# Tuning a minibinder against an SMI1/KNR4 family protein

The starting design is a 91-residue helical minibinder that rests its third and fourth helices against an SMI1/KNR4 family protein from Pseudomonadota.

Target: MSFIDKLIAAGLNQERPIAGISEKEILDLERKENVTLPGSYRQFLEECGRSAGLFQRDADFFYPAIRKLKEELKEMLKEERLEFDLPRNAFVFGAYQGCQYCLFFCDGNDDPPVYLITDAGGAAVKISENFSGYVEKAICEYRGAFMRVNAIGLEG

Starting design: GIHLTKGEHLALLLEFAPILSEALSARVVSEEQIRKFRENKEALLGGPDPDLSIKVYKVIRDVFIYIQEGNYRSARRKLKYSYKLIEIIKQ

Modelled complex:
């Protein structure tokens, strides 16, 4: 099942299109960060890398914002005096309002584990065994949030 | 709903930035600050870029929530994120 199919099944295909980015834009990311992106993430970018309806609208999760996220994480680590040496092969694919950063390591694994670094923690914490599973879990979380809003009428 | 121009949306966010800073410095969110936020919910969400508008609304809400929870570290970082949004809207 594609990421598009999962977004549609979750009812998140609203208000904005589900749109991917071009091969040229994917190569821009790889060149900028000097990495080879995992196949699962390339698939996500091809299907949803520009926008994904209601999914992750409150996050920095789409091109071109993702081009700057590793730099932003490095800045946060310095500002918060967190002793974590971010590996060169790390790719930061998502950030939640400057406090939480999601990343994986580009090490040849096609569907790599996902790690979280926050302004409160020093070390990266594994939050998913693979990127595709992370996205699936995140889709469920966004579906749940919008179901609650619909049930009560308005976000408080 | 409310539909603001880019300039009107920027002005509104610029109005809230010192309110957030004051609340963080005081380490308390006043009833007046909460009321002003609630009264402006539709306007905050009403900028010309809906995705950016959701970020604007949520960052202000989350600064207040973090202050109320005593999480001043995260409140400070969320306030910093609001300045990033100001710069994005200006572009």
């Amino acid at each position: 099942m594609s990421f598009i199919d999962k977004l549609i099944a979750a009812g998140l295909n609203q208000e904005r299109p589900i749109a991917g980015i071009s091969e040229k834009e994917i190569l821009d990311l790889e060149r900028k960060e000097n990495v080879t992106l995992p196949g699962s993430y390339r698939q996500f970018l091809e299907e949803c890398g520009r926008s994904a309806g209601l999914f992750q609208r409150d996050a920095d999760f789409f091109y071109p914002a993702i081009r700057k996220l590793k730099e932003e994480l490095k800045e946060m680590l310095k500002e918060e005096r967190l002793e974590f040496d971010l590996p060169r092969n790390a790719f930061v694919f998502g950030a939640y309002q400057g406090c939480q950063y999601c990343l994986f390591f580009c090490d040849g694994n096609d569907d790599p584990p996902v790690y979280l670094i926050t302004d409160a923690g020093g070390a990266a914490v594994k939050i998913s065994e693979n990127f595709s599973g992370y996205v699936e879990k995140a889709i469920c979380e966004y579906r749940g949030a919008f179901m609650r809003v619909n049930a009560i009428g308005l976000e408080g | 709903g409310i539909h603001l121009t880019k300039g009107e949306h920027l002005a509104l966010l610029l109005e809230f930035a010192p309110i957030l800073s004051e609340a963080l410095s005081a380490r308390v969110v006043s009833e007046e600050q909460i009321r002003k936020f609630r009264e402006n919910k539709e306007a905050l969400l009403g900028g010309p870029d809906p995705d950016l508008s959701i970020k604007v609304y949520k960052v202000i809400r989350d600064v207040f929530i973090y202050i109320q929870e005593g999480n001043y570290r995260s409140a400070r970082r969320k306030l910093k994120y609001s300045y990033k949004l100001i710069e994005i809207i200006k572009q």

On binder helix 3, D51 pairs with target R16 and R57, while K55 and K58 meet target D60 and D58 in a loop. Helix 4 presents R73, R76, R77 and K80 to the target's helical E79 and E80, and lays K78 and Y81 against target Q97. This design is the first lead.

All structures and outcomes here are computed predictions, untested by experiment.

## Trial 1: V59S+Y81T

Binder V59 grazes target Q97, while Y81 rests on it and hydrogen-bonds to target D60. I need a binder at least as good as the current lead. Does V59S+Y81T clear that bar?

Prediction: No, it falls short. No reliable pose emerges. Threonine probably cannot match tyrosine's reach, although either substitution could be responsible.

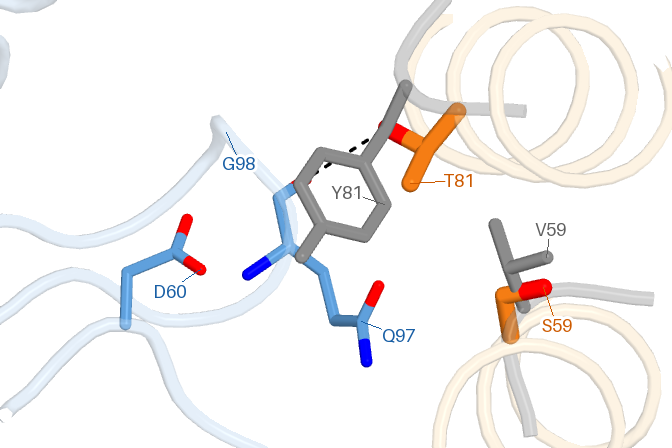
V59S+Y81T with target D60, Q97 and G98, showing old side chains in gray, new ones in orange and target residues in blue. Dashes in these pictures mark polar contacts in a single prediction; the text follows the consensus of the predictions, so the two can differ.

## Trial 2: R73Q+Y81F

Binder R73 engages target E80 and the backbone of D119, and Y81 hydrogen-bonds to target D60. In which direction does R73Q+Y81F push binding?

Prediction: Downward. The binder's placement becomes uncertain. A charge and a hydroxyl disappear together, so their costs cannot be separated.

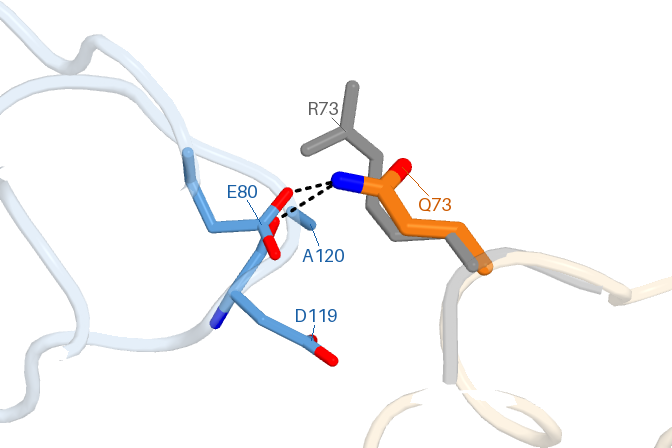
R73Q with target E80, D119 and A120.

## Trial 3: K80Q+Y81F

Binder K80 forms a salt bridge with target E79, and Y81 contacts target D60 and Q97. If I introduce K80Q+Y81F, what happens to binding?

Prediction: Binding decreases. Again the pose is unsettled. Every variant replacing Y81 has lost ground, suggesting that the tyrosine matters, but none isolates it.

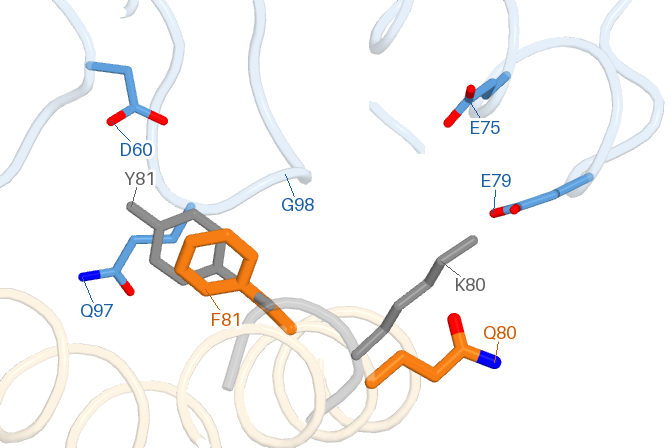
K80Q+Y81F with target D60, E75, E79 and Q97.

## Trial 4: K78R

Binder K78 hydrogen-bonds to target Q97 and lies against Q97 and C99. Is the K78R variant going to bind worse?

Prediction: No, far better. It becomes the current lead. Arginine keeps the same partners, while binder K58 and V59 engage target Q97 and binder K55 reaches the backbone of target R57. Binder K55 and R76 lose their salt bridges. The broader guanidinium group may settle the loop around target Q97, helping helix 3 to seat.

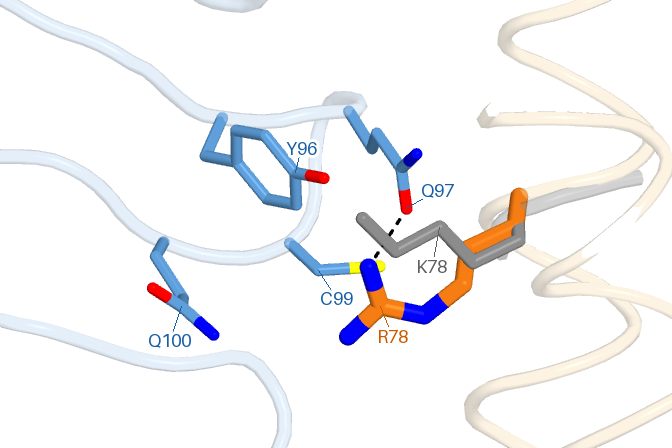
K78R with target Y96, Q97, C99 and Q100.

## Trial 5: D51H+K55A

Binder D51 pairs with target R16 and R57, and K55 hydrogen-bonds to the target backbone at R57 and A59. Does D51H+K55A at least match the current lead?

Prediction: No, it falls far short. There is no dependable pose, plausibly because helix 3 loses both an acid facing arginines and a donor to the target backbone.

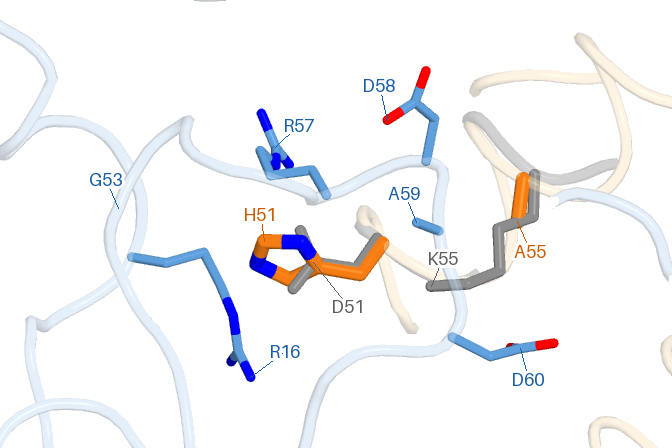
D51H+K55A laid onto the earlier design's pose, with target R16, R57, D58, A59 and D60.

## Trial 6: R61M

In the current lead, binder R61 only brushes target Y96. Which way does R61M push binding?

Prediction: Sharply downward. Methionine finds no lasting partner, and target D60 trades binder Y81 and K84 for K55. The old contact hardly explains so large a loss, though positive charge may help near this acidic surface.

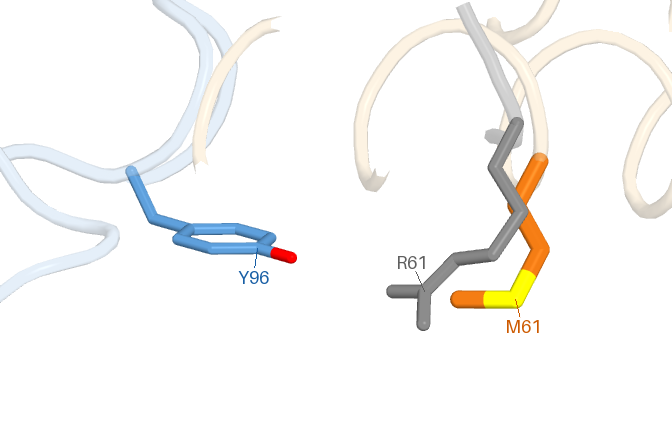
R61M with target Y96.

## Trial 7: K41I+K55E

Binder K41, on helix 2, has no stable target contact, whereas K55 grips the target loop from R57 to A59. Suppose I introduce K41I+K55E. What happens to binding?

Prediction: Binding decreases greatly. The binder cannot be placed reliably. Glutamate near target D58 and D60 is probably repelled, although K41I may contribute.

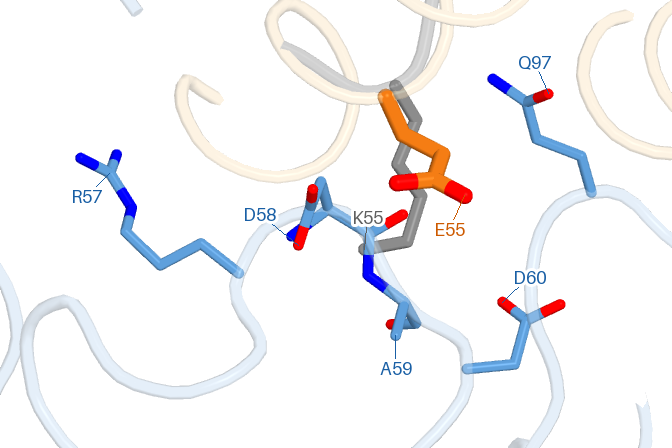
K55E laid onto the earlier design's pose, with target R57, D58, A59 and D60.

## Trial 8: K41N

Here binder K41, which lacks a regular target partner, changes alone. Will the K41N variant bind worse?

Prediction: Yes, worse. Asparagine also has no regular partner, so the contacts leave this unexplained. The lost positive charge is one possibility.

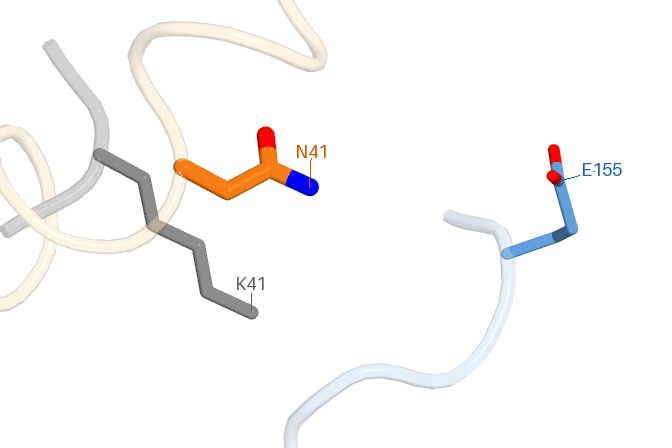
K41N with target E155.

## Trial 9: I54V

Binder I54, on helix 3, leans on target R57 and D58. I need to at least equal the current lead. Does I54V manage that?

Prediction: Yes, and surpasses it. I54V joins K78R in the current lead. Valine touches the same residues, and being one carbon smaller, it may fit more comfortably against the loop.

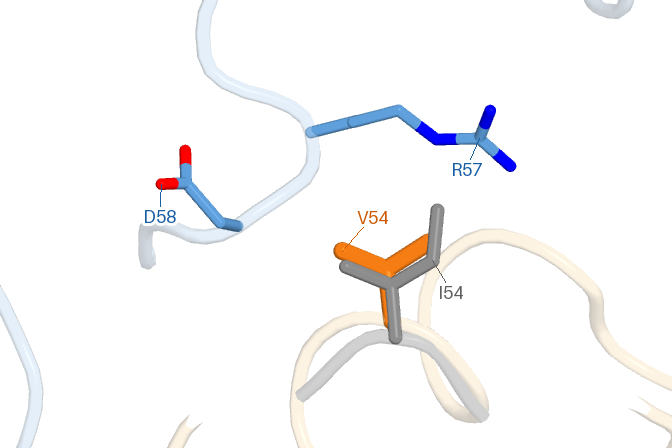
I54V with target R57 and D58.

## Trial 10: K58A

Binder K58 forms a salt bridge with target D58 and a backbone hydrogen bond to target Q97. In which direction does K58A push binding?

Prediction: Steeply downward. Alanine merely skims the target, and binder K55 leaves the target backbone for D60. Binder R61 gains target Y96 and V149, but these contacts apparently cannot replace the lost charge pair.

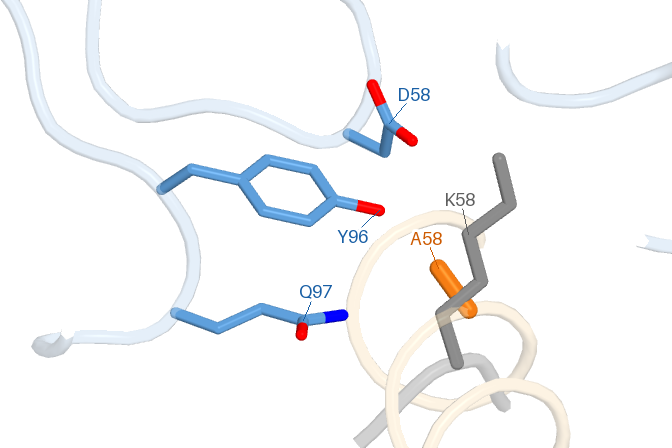
K58A with target D58, Y96 and Q97.

## Trial 11: A26E+K58A

Binder A26, on helix 1, makes no sustained target contact, while K58 pairs with target D58. What happens to binding if I introduce A26E+K58A?

Prediction: Binding decreases greatly. Binder A58 keeps the backbone bond to target Q97, and binder L45 and R61 find target F146 and A145. The salt bridge is missing in both K58A variants, making it the likely common cause.

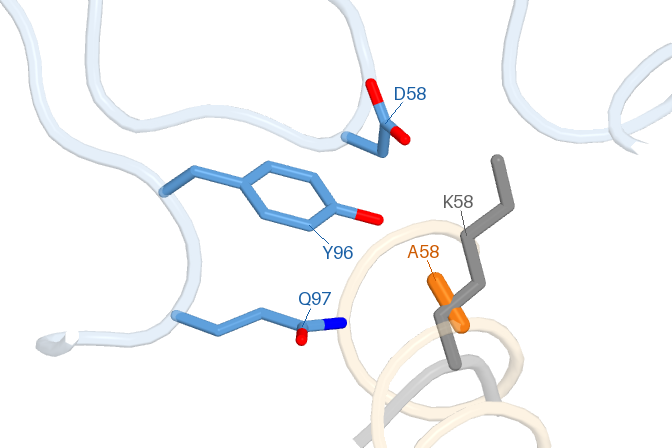
K58A with target D58, Y96 and Q97.

## Trial 12: R73K+R78Q

Binder R73 holds target E80, and R78 sits against target Q97 and C99. Is the R73K+R78Q variant going to bind worse?

Prediction: Yes, far worse. No convincing pose remains. The earlier gain from arginine at position 78 casts suspicion on R78Q, but lysine at 73 also offers fewer hydrogen-bond donors.

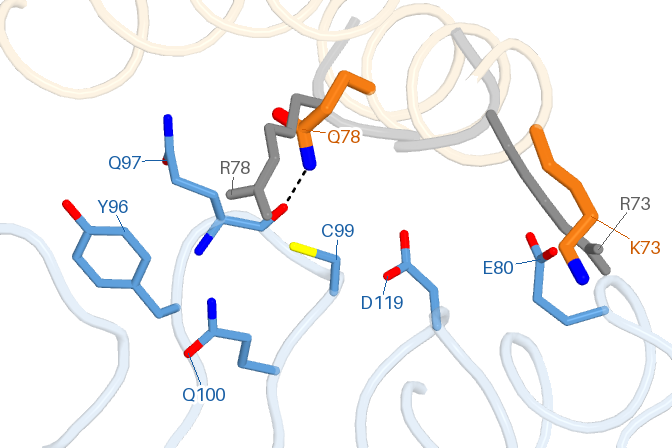
R73K+R78Q with target E80, Q97, C99 and D119.

## Trial 13: D62F

Binder D62, on helix 3, hydrogen-bonds to target Y96 and Q97. The current lead sets the bar. Does D62F clear it?

Prediction: No, it falls short. Phenylalanine still lies against target Q97 but loses the hydrogen bonds. Although binder R73 gains a bond to target D119, greasy bulk seems a poor exchange for a polar group here.

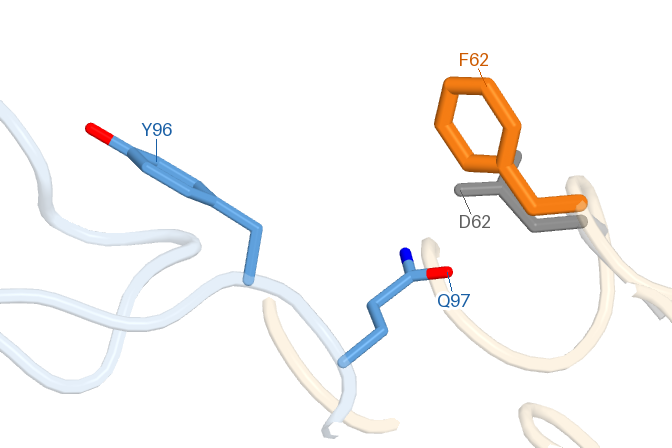
D62F with target Y96 and Q97.

## Trial 14: K80H

Binder K80 reaches from helix 4 to pair with target E79. Which way does K80H move binding?

Prediction: Far downward. Histidine holds no consistent contact, and binder V59 and R73 lose packing against target Q97 and E80. Shorter and mostly neutral, histidine probably cannot sustain the salt bridge.

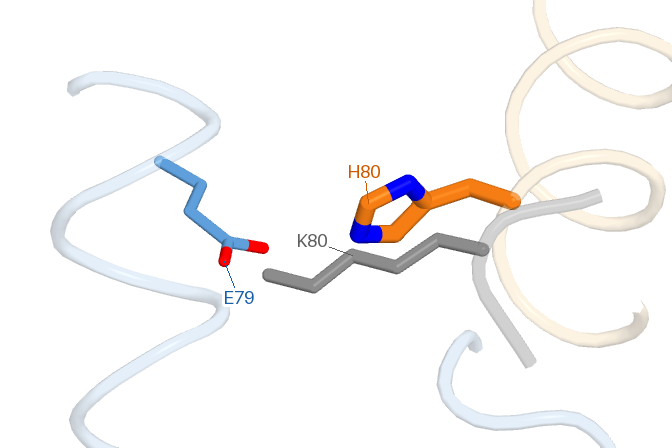
K80H with target E79.

## Trial 15: R77P

Binder R77 pairs with target E79 and E80, bonds to the backbone of G98, and nestles among M76, C99 and D119. If I introduce R77P, what happens to binding?

Prediction: Binding drops steeply. Proline retains only target C99, and binder K58 and V59 let go of target Q97. The lost network is a likely cause, and proline may also distort helix 4.

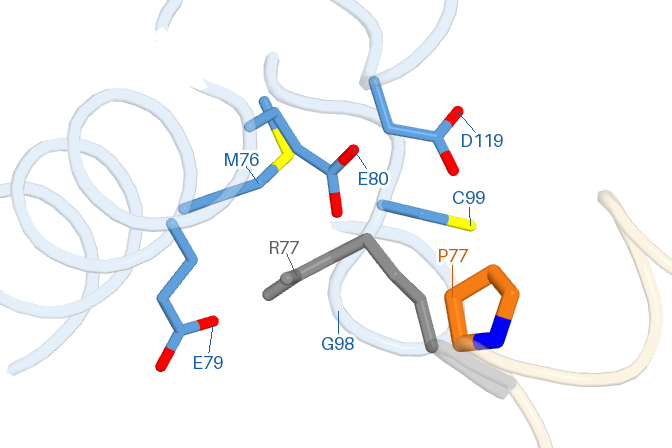
R77P with target M76, E79, E80, G98, C99 and D119.

## Trial 16: R77A

The same binder arginine, linking target E79 and E80 to the G98 loop, now becomes a helix-friendly alanine. Will R77A bind worse than the current lead?

Prediction: Yes, far worse. Alanine scarcely reaches target C99 and D119. Since it suits a helix, the missing arginine side chain probably explains much of both losses at this position.

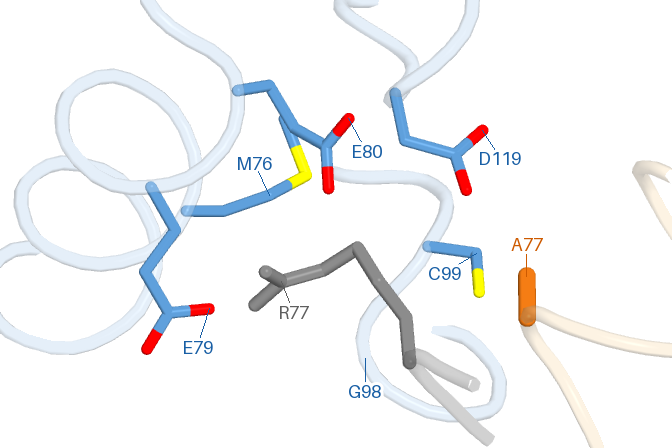
R77A with target M76, E79, E80, G98, C99 and D119.

## Trial 17: Y66S+I88K

Neither binder Y66, on helix 3, nor I88, on helix 4, consistently touches the target. Is Y66S+I88K at least as good as the current lead?

Prediction: Yes, and better. Both substitutions enter the current lead. Neither new residue makes a lasting contact, but binder R73 gains target D119 while some contacts lapse, including binder K84 with target D60. Added positive charge may help, though the contacts give no clear explanation and neither substitution can take sole credit.

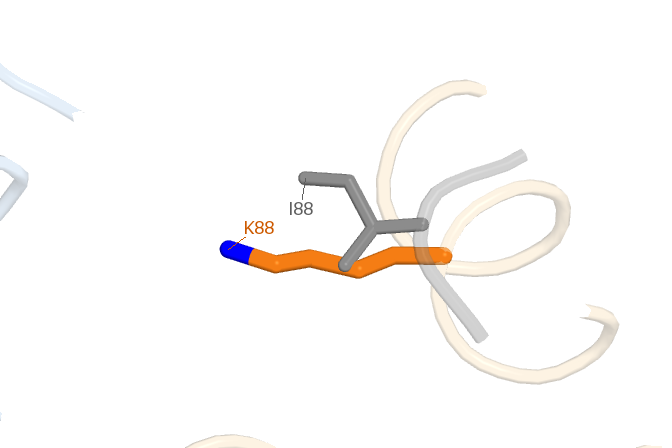
I88K, with no target residue close enough to be drawn.

## Trial 18: D62N

Binder D62 hydrogen-bonds to target Y96 and Q97. In which direction does D62N push binding?

Prediction: Nowhere; it stays about the same, and the current lead keeps D62. Asparagine preserves those bonds, though binder R78 loses its packing against target Q97. Together with D62F, this suggests that hydrogen bonding matters more here than charge.

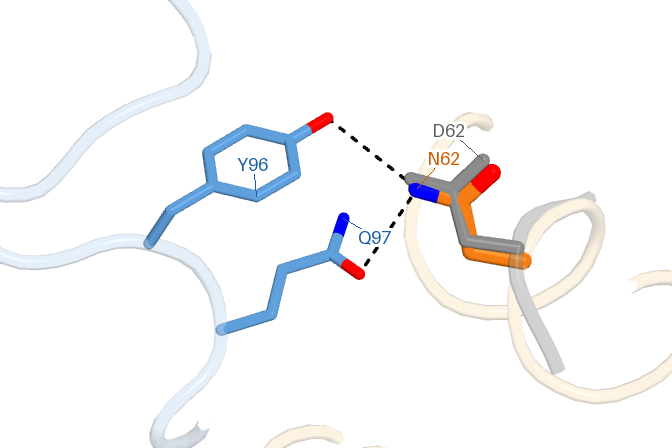
D62N with target Y96 and Q97.

## I54V+Y66S+K78R+I88K and what the target wants

The best design carries I54V+Y66S+K78R+I88K. It has a confidently modelled interface and is predicted to bind far better than the start.

Final design: GIHLTKGEHLALLLEFAPILSEALSARVVSEEQIRKFRENKEALLGGPDPDLSVKVYKVIRDVFISIQEGNYRSARRRLKYSYKLIEKIKQ

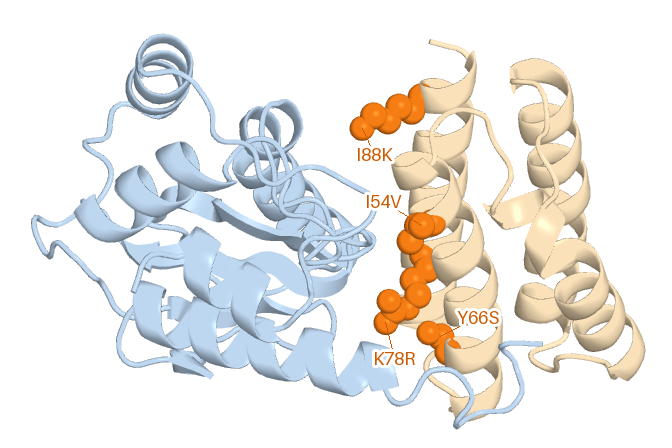
The final complex, with the target in pale blue, the binder in pale orange and side chains that differ from the start as orange spheres.

The predictions favor long, positive side chains facing the target's acidic patches. On binder helix 4, that means arginine at 77 for target E79, E80 and G98, and lysine at 80 for target E75 and E79. Arginine is also preferred over lysine at 78, against target Q97 and C99.

On helix 3, they favor lysine at 58 for target D58, a compact valine at 54, and aspartate or asparagine at 62 for target Y96 and Q97. Arginine is favored at 61, where it pairs with target E155 in the final design. Binder D51, K55, R73 and Y81 also look worth keeping, although that evidence comes only from paired substitutions.

The predictions disfavor trimming or neutralizing the basic residues at the interface, placing an acid near target D58 and D60, and trading hydrogen bonds at binder position 62 for aromatic bulk. Even positions without lasting contacts shift predicted binding, in ways consistent with a preference for a more positive binder.